Molecular recognition of PII interaction protein X by a minibinder

A phenylalanine near the start of the chain offers its aromatic ring as the landmark of this site on PII interaction protein X, a small protein from cyanobacteria (Cyanophyceae). Around it lie loops, strands and the first turn of a helix, presented here to a 90-residue minibinder. All structures and binding effects described are computed estimates, still to be confirmed by experiment.

Target sequence: MSTETYLNHPNFGLLFRICLVGEGKELFATLYAHRLFFLVSSGPNGLSFEPTGRVEAKQLIEQRLRMIRRTGQQIEYDQLQKAYKQAF

Starting binder sequence: DVHLSYAVKRRLAERLIEAARNGESLKEVIRRFLRERGLRAVVPDSAAETFRKIYEHYEAEGEFSVEDAVNLIELMLMNGGLRVLPPGEQ

Here is the predicted structure of the unmutated complex.
């Protein structure tokens, strides 16, 4: 997957990448204090931005943290844990 | 573009929450709200659709506050999801 650190939402502005969440989807969030979360995927017509809620986003990040811990990817784990604490 | 005060954004936010709850067209509610104040609105369908989806997620998770709606309105204004224009030649 492309690991763009930032993407522009056409109507809601700049988003930053949080983590992989599944097949071809990544979780992104707005940069501002009142974070909005989007699931971003690529399709034949370009990027798709599907909004999701704070509770679902938190659960997706927690699921990813558990997966990374099982595979021993310490650098990725530490980075995501930091982002998790900053978002929540 | 015309600047909206916080008070006006808050009133719009309250109206949008009501509209979303009642299944009303958010785009038409925004347009009517601003027209009543002598202003024109440009709201892409994608922005209105995204607002409704965010409302639905937050409501399903517990609540969607007026401050949440104000934050969405502010992001839309900053990023082209809502443009507020003076009266045009009609």
């Amino acid at each position: 997957m492309s690991t763009e650190t930032y993407l522009n939402h056409p109507n809601f502005g700049l988003l930053f990448r949080i983590c992989l969440v599944g097949e071809g989807k990544e979780l992104f969030a707005t940069l501002y204090a009142h974070r909005l979360f989007f699931l971003v995927s690529s399709g034949p017509n370009g990027l798709s931005f599907e909004p999701t809620g704070r509770v679902e986003a938190k659960q997706l990040i927690e699921q990813r943290l558990r997966m990374i811990r099982r595979t021993g990817q310490q650098i990725e784990y530490d980075q995501l844990q930091k982002a998790y604490k900053q978002a929540f | 573009d015309v600047h909206l005060s916080y008070a006006v954004k808050r009133r719009l936010a309250e109206r949008l929450i009501e509209a979303a709850r009642n299944g009303e067209s958010l785009k038409e509610v925004i347009r009517r709200f601003l027209r009543e104040r002598g202003l024109r609105a440009v709201v892409p369908d994608s922005a209105a659709e995204t607002f409704r989806k965010i409302y639905e997620h937050y409501e399903a998770e517990g609540e969607f506050s007026v401050e949440d709606a104000v934050n969405l309105i502010e992001l839309m204004l900053m990023n082209g999801g809502l443009r507020v224009l003076p009266p045009g030649e009609q």

The binder meets the target with its third and fourth helices. The third runs from the target's Asn11 and Phe12, past Pro51, to the helix that begins at Arg54. The fourth lies against the target's Phe12, Tyr32, His34 and Leu36. Every change is made in the binder, and each variant is compared with the parent sequence, meaning the best design up to that point.

The first variant changes Glu61 to Gln and Leu75 to Met, and predicted binding is greatly reduced. In the parent, Glu61 on the third helix accepts hydrogen bonds from the target's backbone at Arg54, Val55 and Glu56, while Leu75 on the fourth rests against the target's Tyr32 and Leu36. The variant cannot be placed reliably on the target, and either change could be responsible.

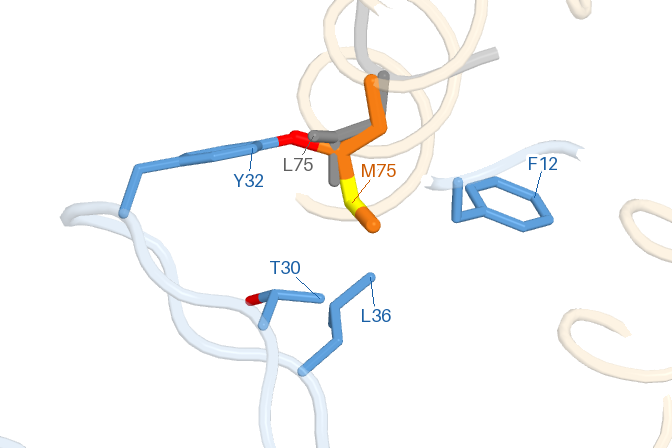
Leu75 to Met near the target's Phe12, Thr30, Tyr32 and Leu36, with the old side chain gray, the new one orange and target residues blue. In every panel, a dashed line is a polar contact in that particular model; the discussion ignores those that don't recur across predictions.

One would expect the Glu61 to Pro variant to bind more weakly than the parent. No dependable complex emerges. The first turn of a helix exposes backbone NH groups, and Glu61 caps those of the target with its carboxylate. Proline has no side-chain acceptor to offer them and may also distort the binder's helix.

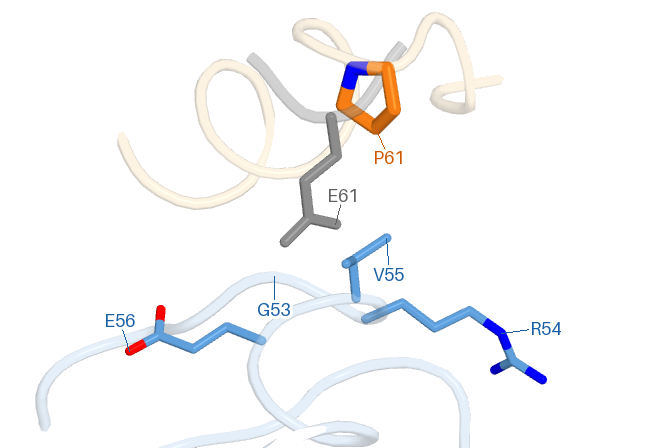
Glu61 to Pro beside the target's Gly53, Arg54, Val55 and Glu56.

The predicted effect of Glu61 to His is strongly negative. The binding arrangement is again uncertain. Histidine can form hydrogen bonds, but its rigid, mostly neutral ring is probably a poor substitute for a negative charge at the positive end of the target's helix.

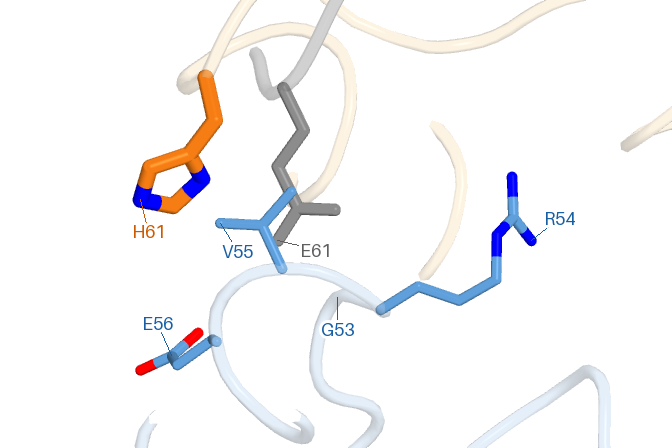
Glu61 to His next to target residues Gly53 through Glu56.

There is reason to expect that Lys53 to Arg with Leu75 to Asp makes binding much weaker. The parent's Lys53, on the third helix, touches the target's Pro51 and forms a salt bridge with its Glu50. Arginine preserves that charge, whereas aspartate brings a charge to the nonpolar surface of the target's Tyr32 and Leu36. Aspartate is thus the likelier culprit, though the changes are not separated and the variant has no trustworthy structure.

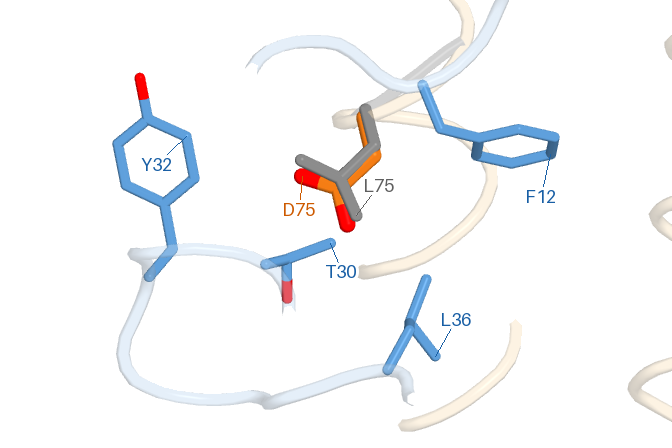
Leu75 to Asp, with the variant overlaid on the parent's pose, near the target's Phe12, Thr30, Tyr32 and Leu36.

By the model's reckoning, the variant with Met76 to Leu and Gly81 to Thr is a far weaker binder than the parent. Met76, on the fourth helix, lies against the target's Phe12, and Gly81, in the following loop, only grazes the target's Asn11. The new contacts cannot be established. Branched leucine may fit the ring less well, or the loop may need glycine's flexibility.

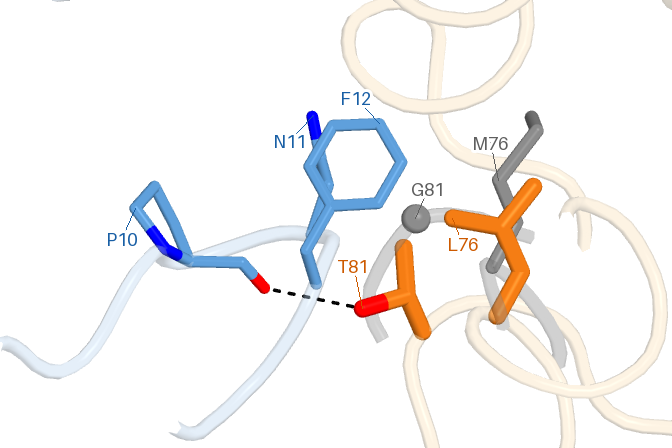
Met76 to Leu and Gly81 to Thr with the target's Pro10, Asn11 and Phe12.

Given Asn71 to Asp and Leu75 to His, predicted binding drops. Asn71, on the fourth helix, hydrogen-bonds to the target's His34 in the parent. The variant adds a charge there and puts a polar ring where leucine met the target's Tyr32 and Leu36. Either could be costly, and the modelled complex is too uncertain to say which.

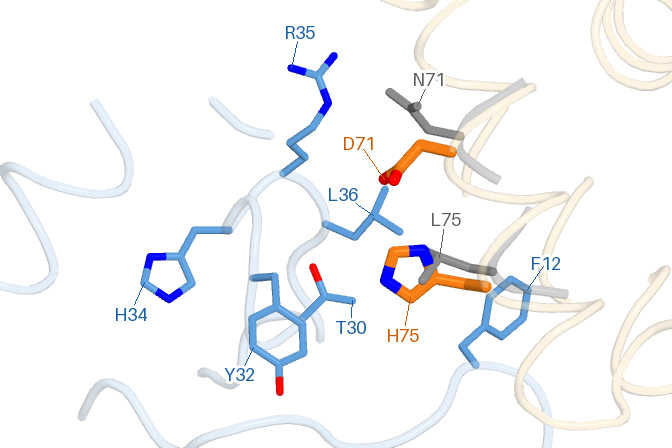
Asn71 to Asp and Leu75 to His near the target's Phe12, Tyr32, His34 and Leu36.

After Tyr58 to Leu and Glu61 to Asp, predicted binding is about unchanged. Tyr58, on the third helix, hydrogen-bonds to the target's Arg54 and to the backbone of its Arg35, whereas leucine only leans on Arg54. The shorter Asp61 keeps a backbone hydrogen bond to the target's Val55, suggesting that a carboxylate can serve even with less reach. The binder's Glu63 gains a salt bridge to the target's Arg54, perhaps offsetting contacts lost at its Asn11 and Leu36. The parent is retained.

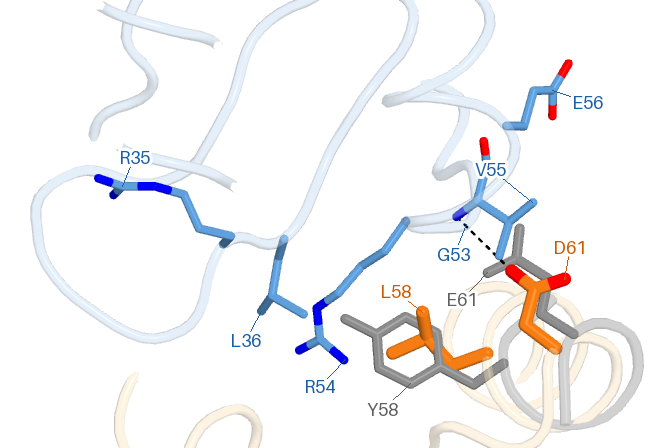
Tyr58 to Leu and Glu61 to Asp with the target's Arg35, Gly53, Arg54 and Val55.

One would expect the Met76 to Glu variant to bind far more weakly than the parent. It finds no convincing position on the target. Methionine gives the target's Phe12 a pliable, nonpolar neighbor, while glutamate would have to shed water beside a ring that cannot balance its charge. That cost plausibly explains the result.

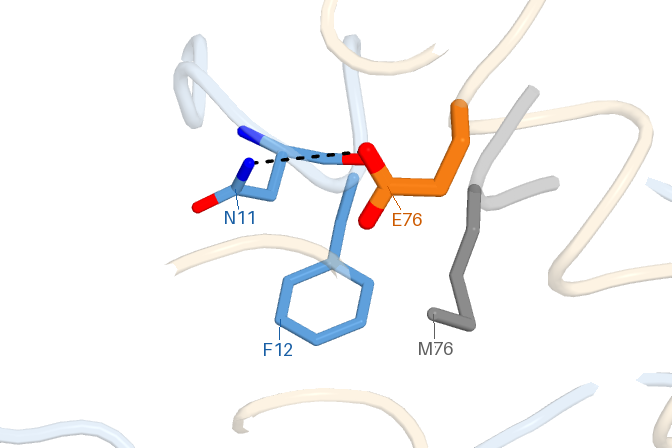
Met76 to Glu beside the target's Asn11 and Phe12.

The predicted effect of His57 to Val is positive. On the third helix, histidine touches the target's Thr52 and hydrogen-bonds to the backbone of its Pro51. Valine gives up that bond but sits against both Thr52 and Gly53. Elsewhere, the binder's Leu75 reaches the target's Phe12, and Lys53 loses its salt bridge to the target's Glu50. A compact nonpolar group seems to suit this shallow surface well enough to outweigh both polar losses. Val57 enters the parent sequence.

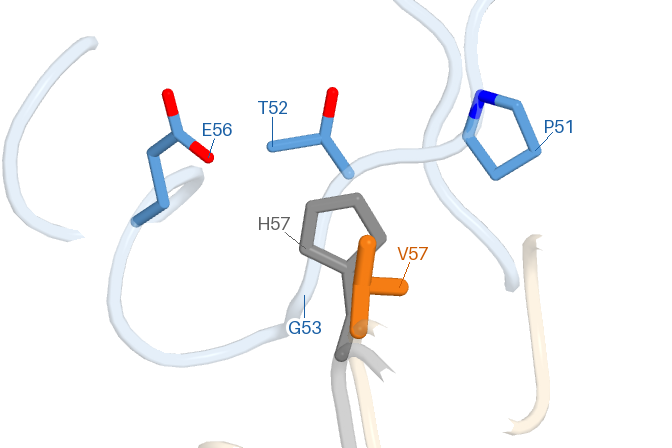
His57 to Val near the target's Pro51, Thr52, Gly53 and Glu56.

There is reason to expect that Asn71 to Phe with Leu75 to Pro makes binding weaker. Asn71 now makes only marginal contact with the target's His34 and Leu36, and phenylalanine settles against its Arg35 instead. Pro75 keeps the target's Phe12 but loses Leu36. The binder's Ser46 and Ala47 also lose their hydrogen bonds to the target's Asn11, although Thr50 gains one. Proline may disturb the fourth helix and shift the interface, but its effect is not isolated.

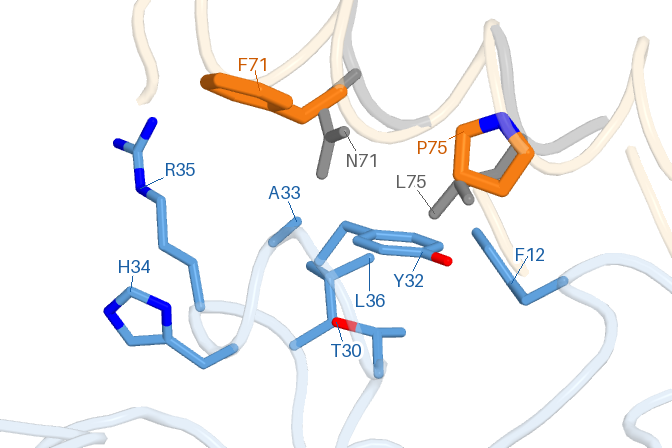
Asn71 to Phe and Leu75 to Pro with the target's Phe12, His34, Arg35 and Leu36.

By the model's reckoning, the variant with Pro44 to His and Tyr58 to Glu is a weaker binder than the parent. Loop position 44 stays at the fringe of the target's Asn11. Glu58 hydrogen-bonds to the backbone of the target's Arg54, but gives up tyrosine's contacts with Gly53 and the Arg35 backbone. Placing another acid close to the binder's Glu61 may be unfavorable, though the loop change could also contribute.

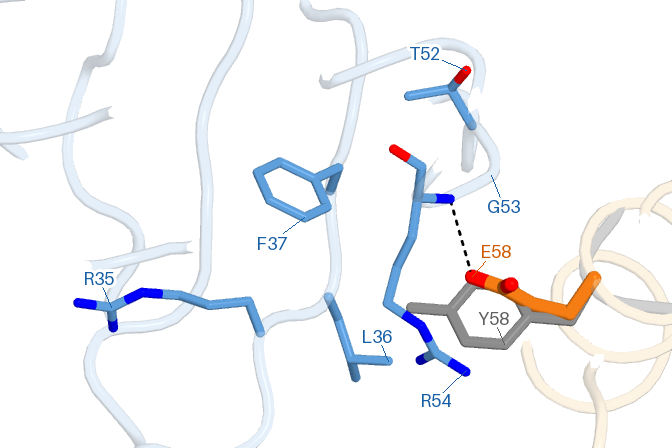
Tyr58 to Glu near the target's Arg35, Thr52, Gly53 and Arg54.

Given Asn71 to Met, predicted binding stays level. Methionine reaches the target's Tyr32, His34 and Leu36, where asparagine makes little contact. The added nonpolar contact brings no evident benefit by itself, and the parent keeps Asn71.

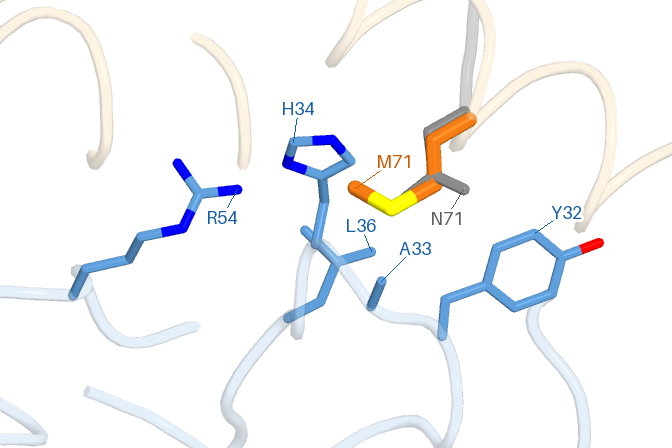
Asn71 to Met with the target's Tyr32, Ala33, His34 and Leu36.

After Val57 to Tyr and Asn71 to Val, predicted binding is reduced. Tyr57 adds the target's Pro51 to the contacts with Thr52 and Gly53, and Val71 touches the target's His34. However, the binder's Glu61 loses its hydrogen bond to the target's Glu56 backbone, and Ala47 loses its bond to the target's Asn11. The larger ring may nudge the third helix out of place, though Val71 cannot be excluded as a cause.

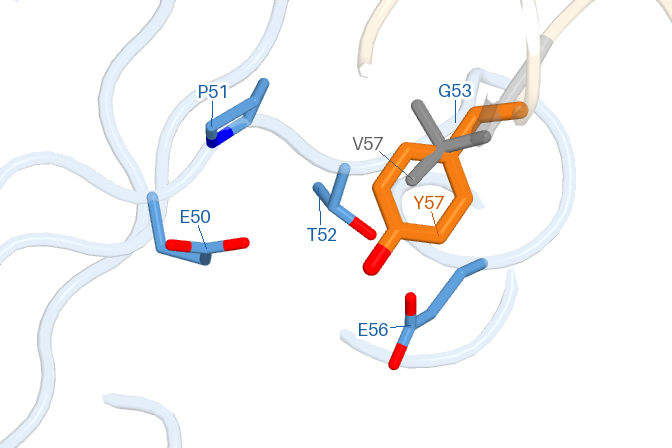
Val57 to Tyr beside the target's Glu50, Pro51, Thr52 and Gly53.

One would expect the variant with Ala47 to Ile and Thr50 to His to bind more weakly than the parent. Both positions lie early in the third helix. Ile47 still touches the target's Asn11 but lacks alanine's backbone hydrogen bond to it. His50 forms its own bond to Asn11 and stays against the target's Phe12, yet loses threonine's contact with its Phe38. Together, the larger side chains seem to crowd this end of the site.

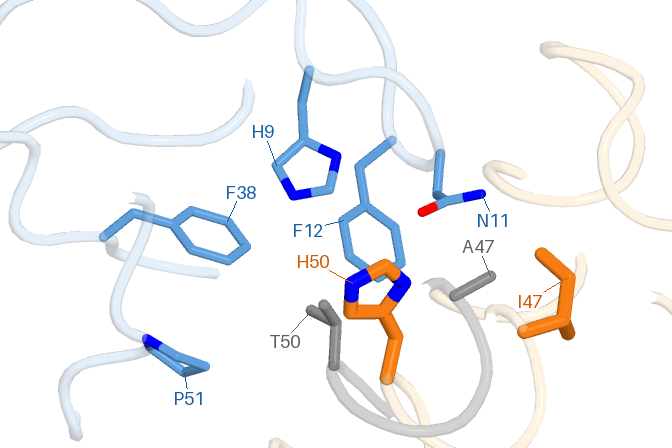
Ala47 to Ile and Thr50 to His with the target's Asn11, Phe12 and Phe38.

The predicted effect of Tyr58 to Asn with Asn71 to Met is positive. Asn58 trades tyrosine's contacts with the target's Arg35, Gly53 and Arg54 for a hydrogen bond to the Arg54 backbone, and Met71 lies against the target's Arg35 and Leu36. Since Met71 alone was neutral in the same parent, the gain points to Asn58 or to the pairing. Glu58 made a backbone bond to Arg54 too, so asparagine's small size and lack of charge may matter more than the bond itself. Both changes are carried forward.

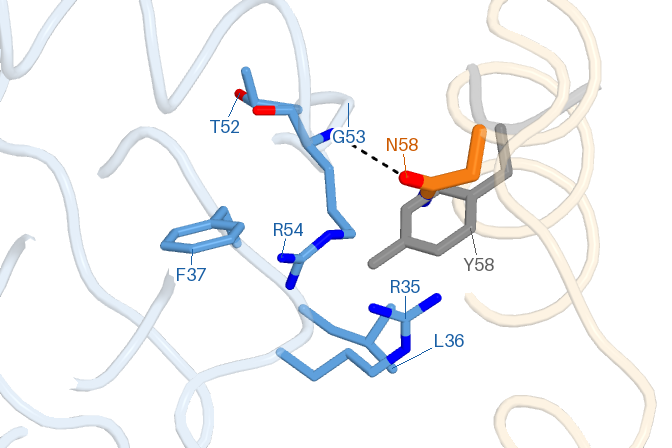
Tyr58 to Asn near the target's Arg35, Leu36, Gly53 and Arg54.

There is reason to expect that Ala47 to Leu makes binding much weaker. Alanine nestles against the target's Asn11 and hydrogen-bonds to it through the backbone, while leucine scarcely reaches it. The binder's Ser46 also loses its bond to Asn11, and Thr50 parts from the target's Phe38. As with isoleucine, extra bulk appears to prevent the close approach that the backbone bond requires.

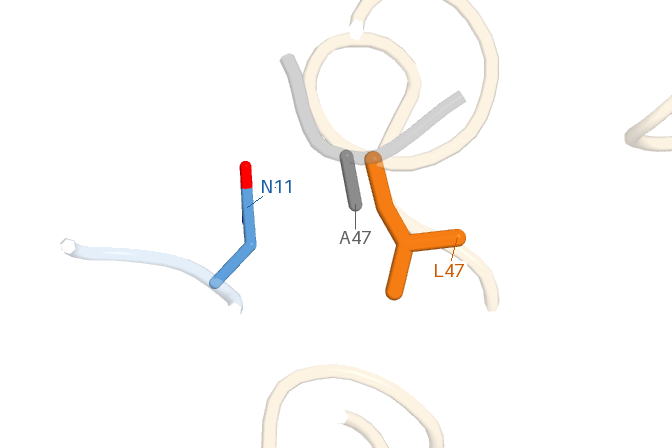
Ala47 to Leu beside the target's Asn11.

By the model's reckoning, the variant with Pro44 to Tyr and Leu75 to Met is about as good a binder as the parent. Position 44 remains peripheral to the target's Asn11, and methionine reproduces leucine's current contacts with the target's Phe12 and Thr30. This tolerance suggests that Gln61 was the main liability in the first variant, although the parent has since changed. Neither change is kept.

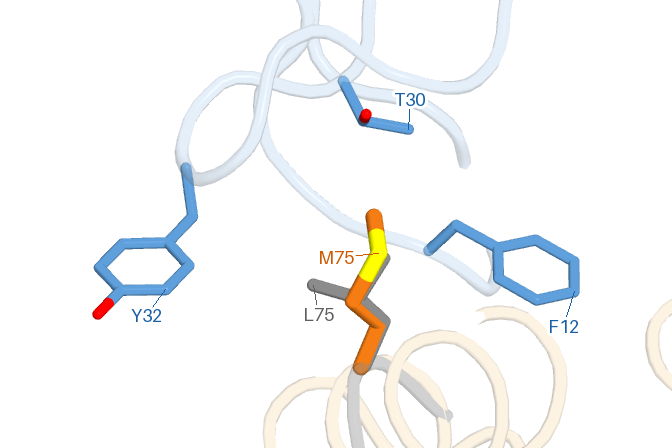
Leu75 to Met with the target's Phe12, Thr30 and Tyr32.

Given Leu72 to Met, predicted binding rises. From the fourth helix, both side chains contact the target's Phe12 and Leu36, but with methionine present the binder's Ile54 also reaches Phe12. An unbranched, flexible chain may let the nonpolar cluster close more snugly around the ring. Ile54 gains this contact in some poorer variants too, so it is not a full explanation. Met72 joins the parent sequence.

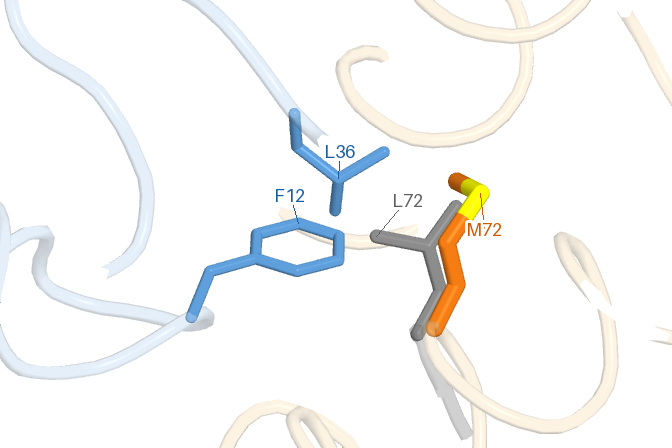
Leu72 to Met against the target's Phe12 and Leu36.

After Asp45 to Ser, predicted binding is essentially unchanged. Neither residue, at the start of the third helix, keeps a steady contact with the target, so removing the charge probably has little bearing on the interface. Asp45 stays.

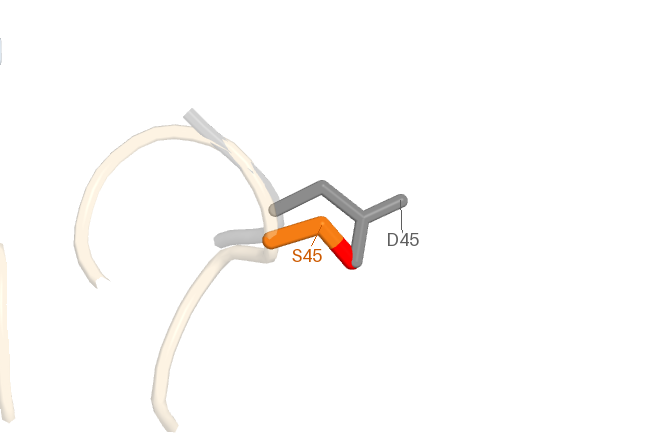
Asp45 to Ser, with no target residue near enough to be drawn.

The best design overall carries His57 to Val, Tyr58 to Asn, Asn71 to Met and Leu72 to Met. It is predicted to bind far better than the starting binder, and its interface is modelled with confidence.

Final binder sequence: DVHLSYAVKRRLAERLIEAARNGESLKEVIRRFLRERGLRAVVPDSAAETFRKIYEVNEAEGEFSVEDAVMMIELMLMNGGLRVLPPGEQ

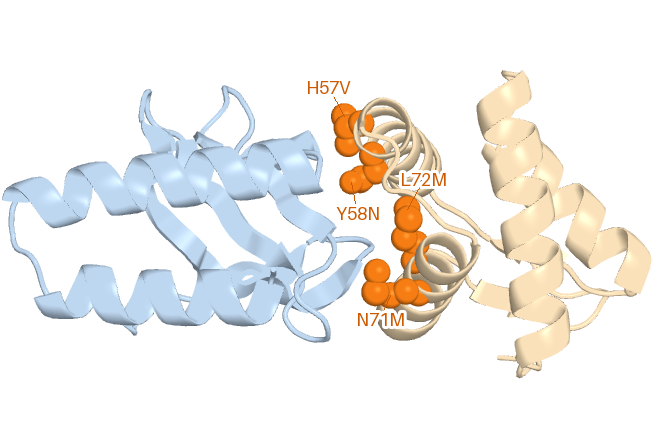
The whole final complex, with the target pale blue, the binder pale orange and side chains that differ from the start as orange spheres.

The predictions favor a nonpolar enclosure for the target's Phe12, with polar anchors on either side. The binder's Thr50, Ile54, Met72, Leu75, Met76 and Asn79 surround the ring, and Ile54, Met71 and Met72 cover the target's Leu36. Methionine is preferred to leucine at 72, appears interchangeable with it at 75, and is best retained at 76. An acid at 76 is strongly disfavored, and variants with Asp, His or Pro at 75 all fare worse, though each carries another change.

On one side, the predictions favor a small residue at binder position 47, allowing its backbone and Ser46 to hydrogen-bond to the target's Asn11. On the other, they favor a carboxylate at 61 to cap the target's helix at Arg54 through Glu56, with compact Val57 against the target's Pro51, Thr52 and Gly53, and neutral Asn58 at the Arg54 backbone, the last favored in company with Met71. Positions 44 and 45 appear to contribute little. The things to avoid are bulk beside the target's Asn11, charge against its Phe12, and loss of the acid that caps its helix.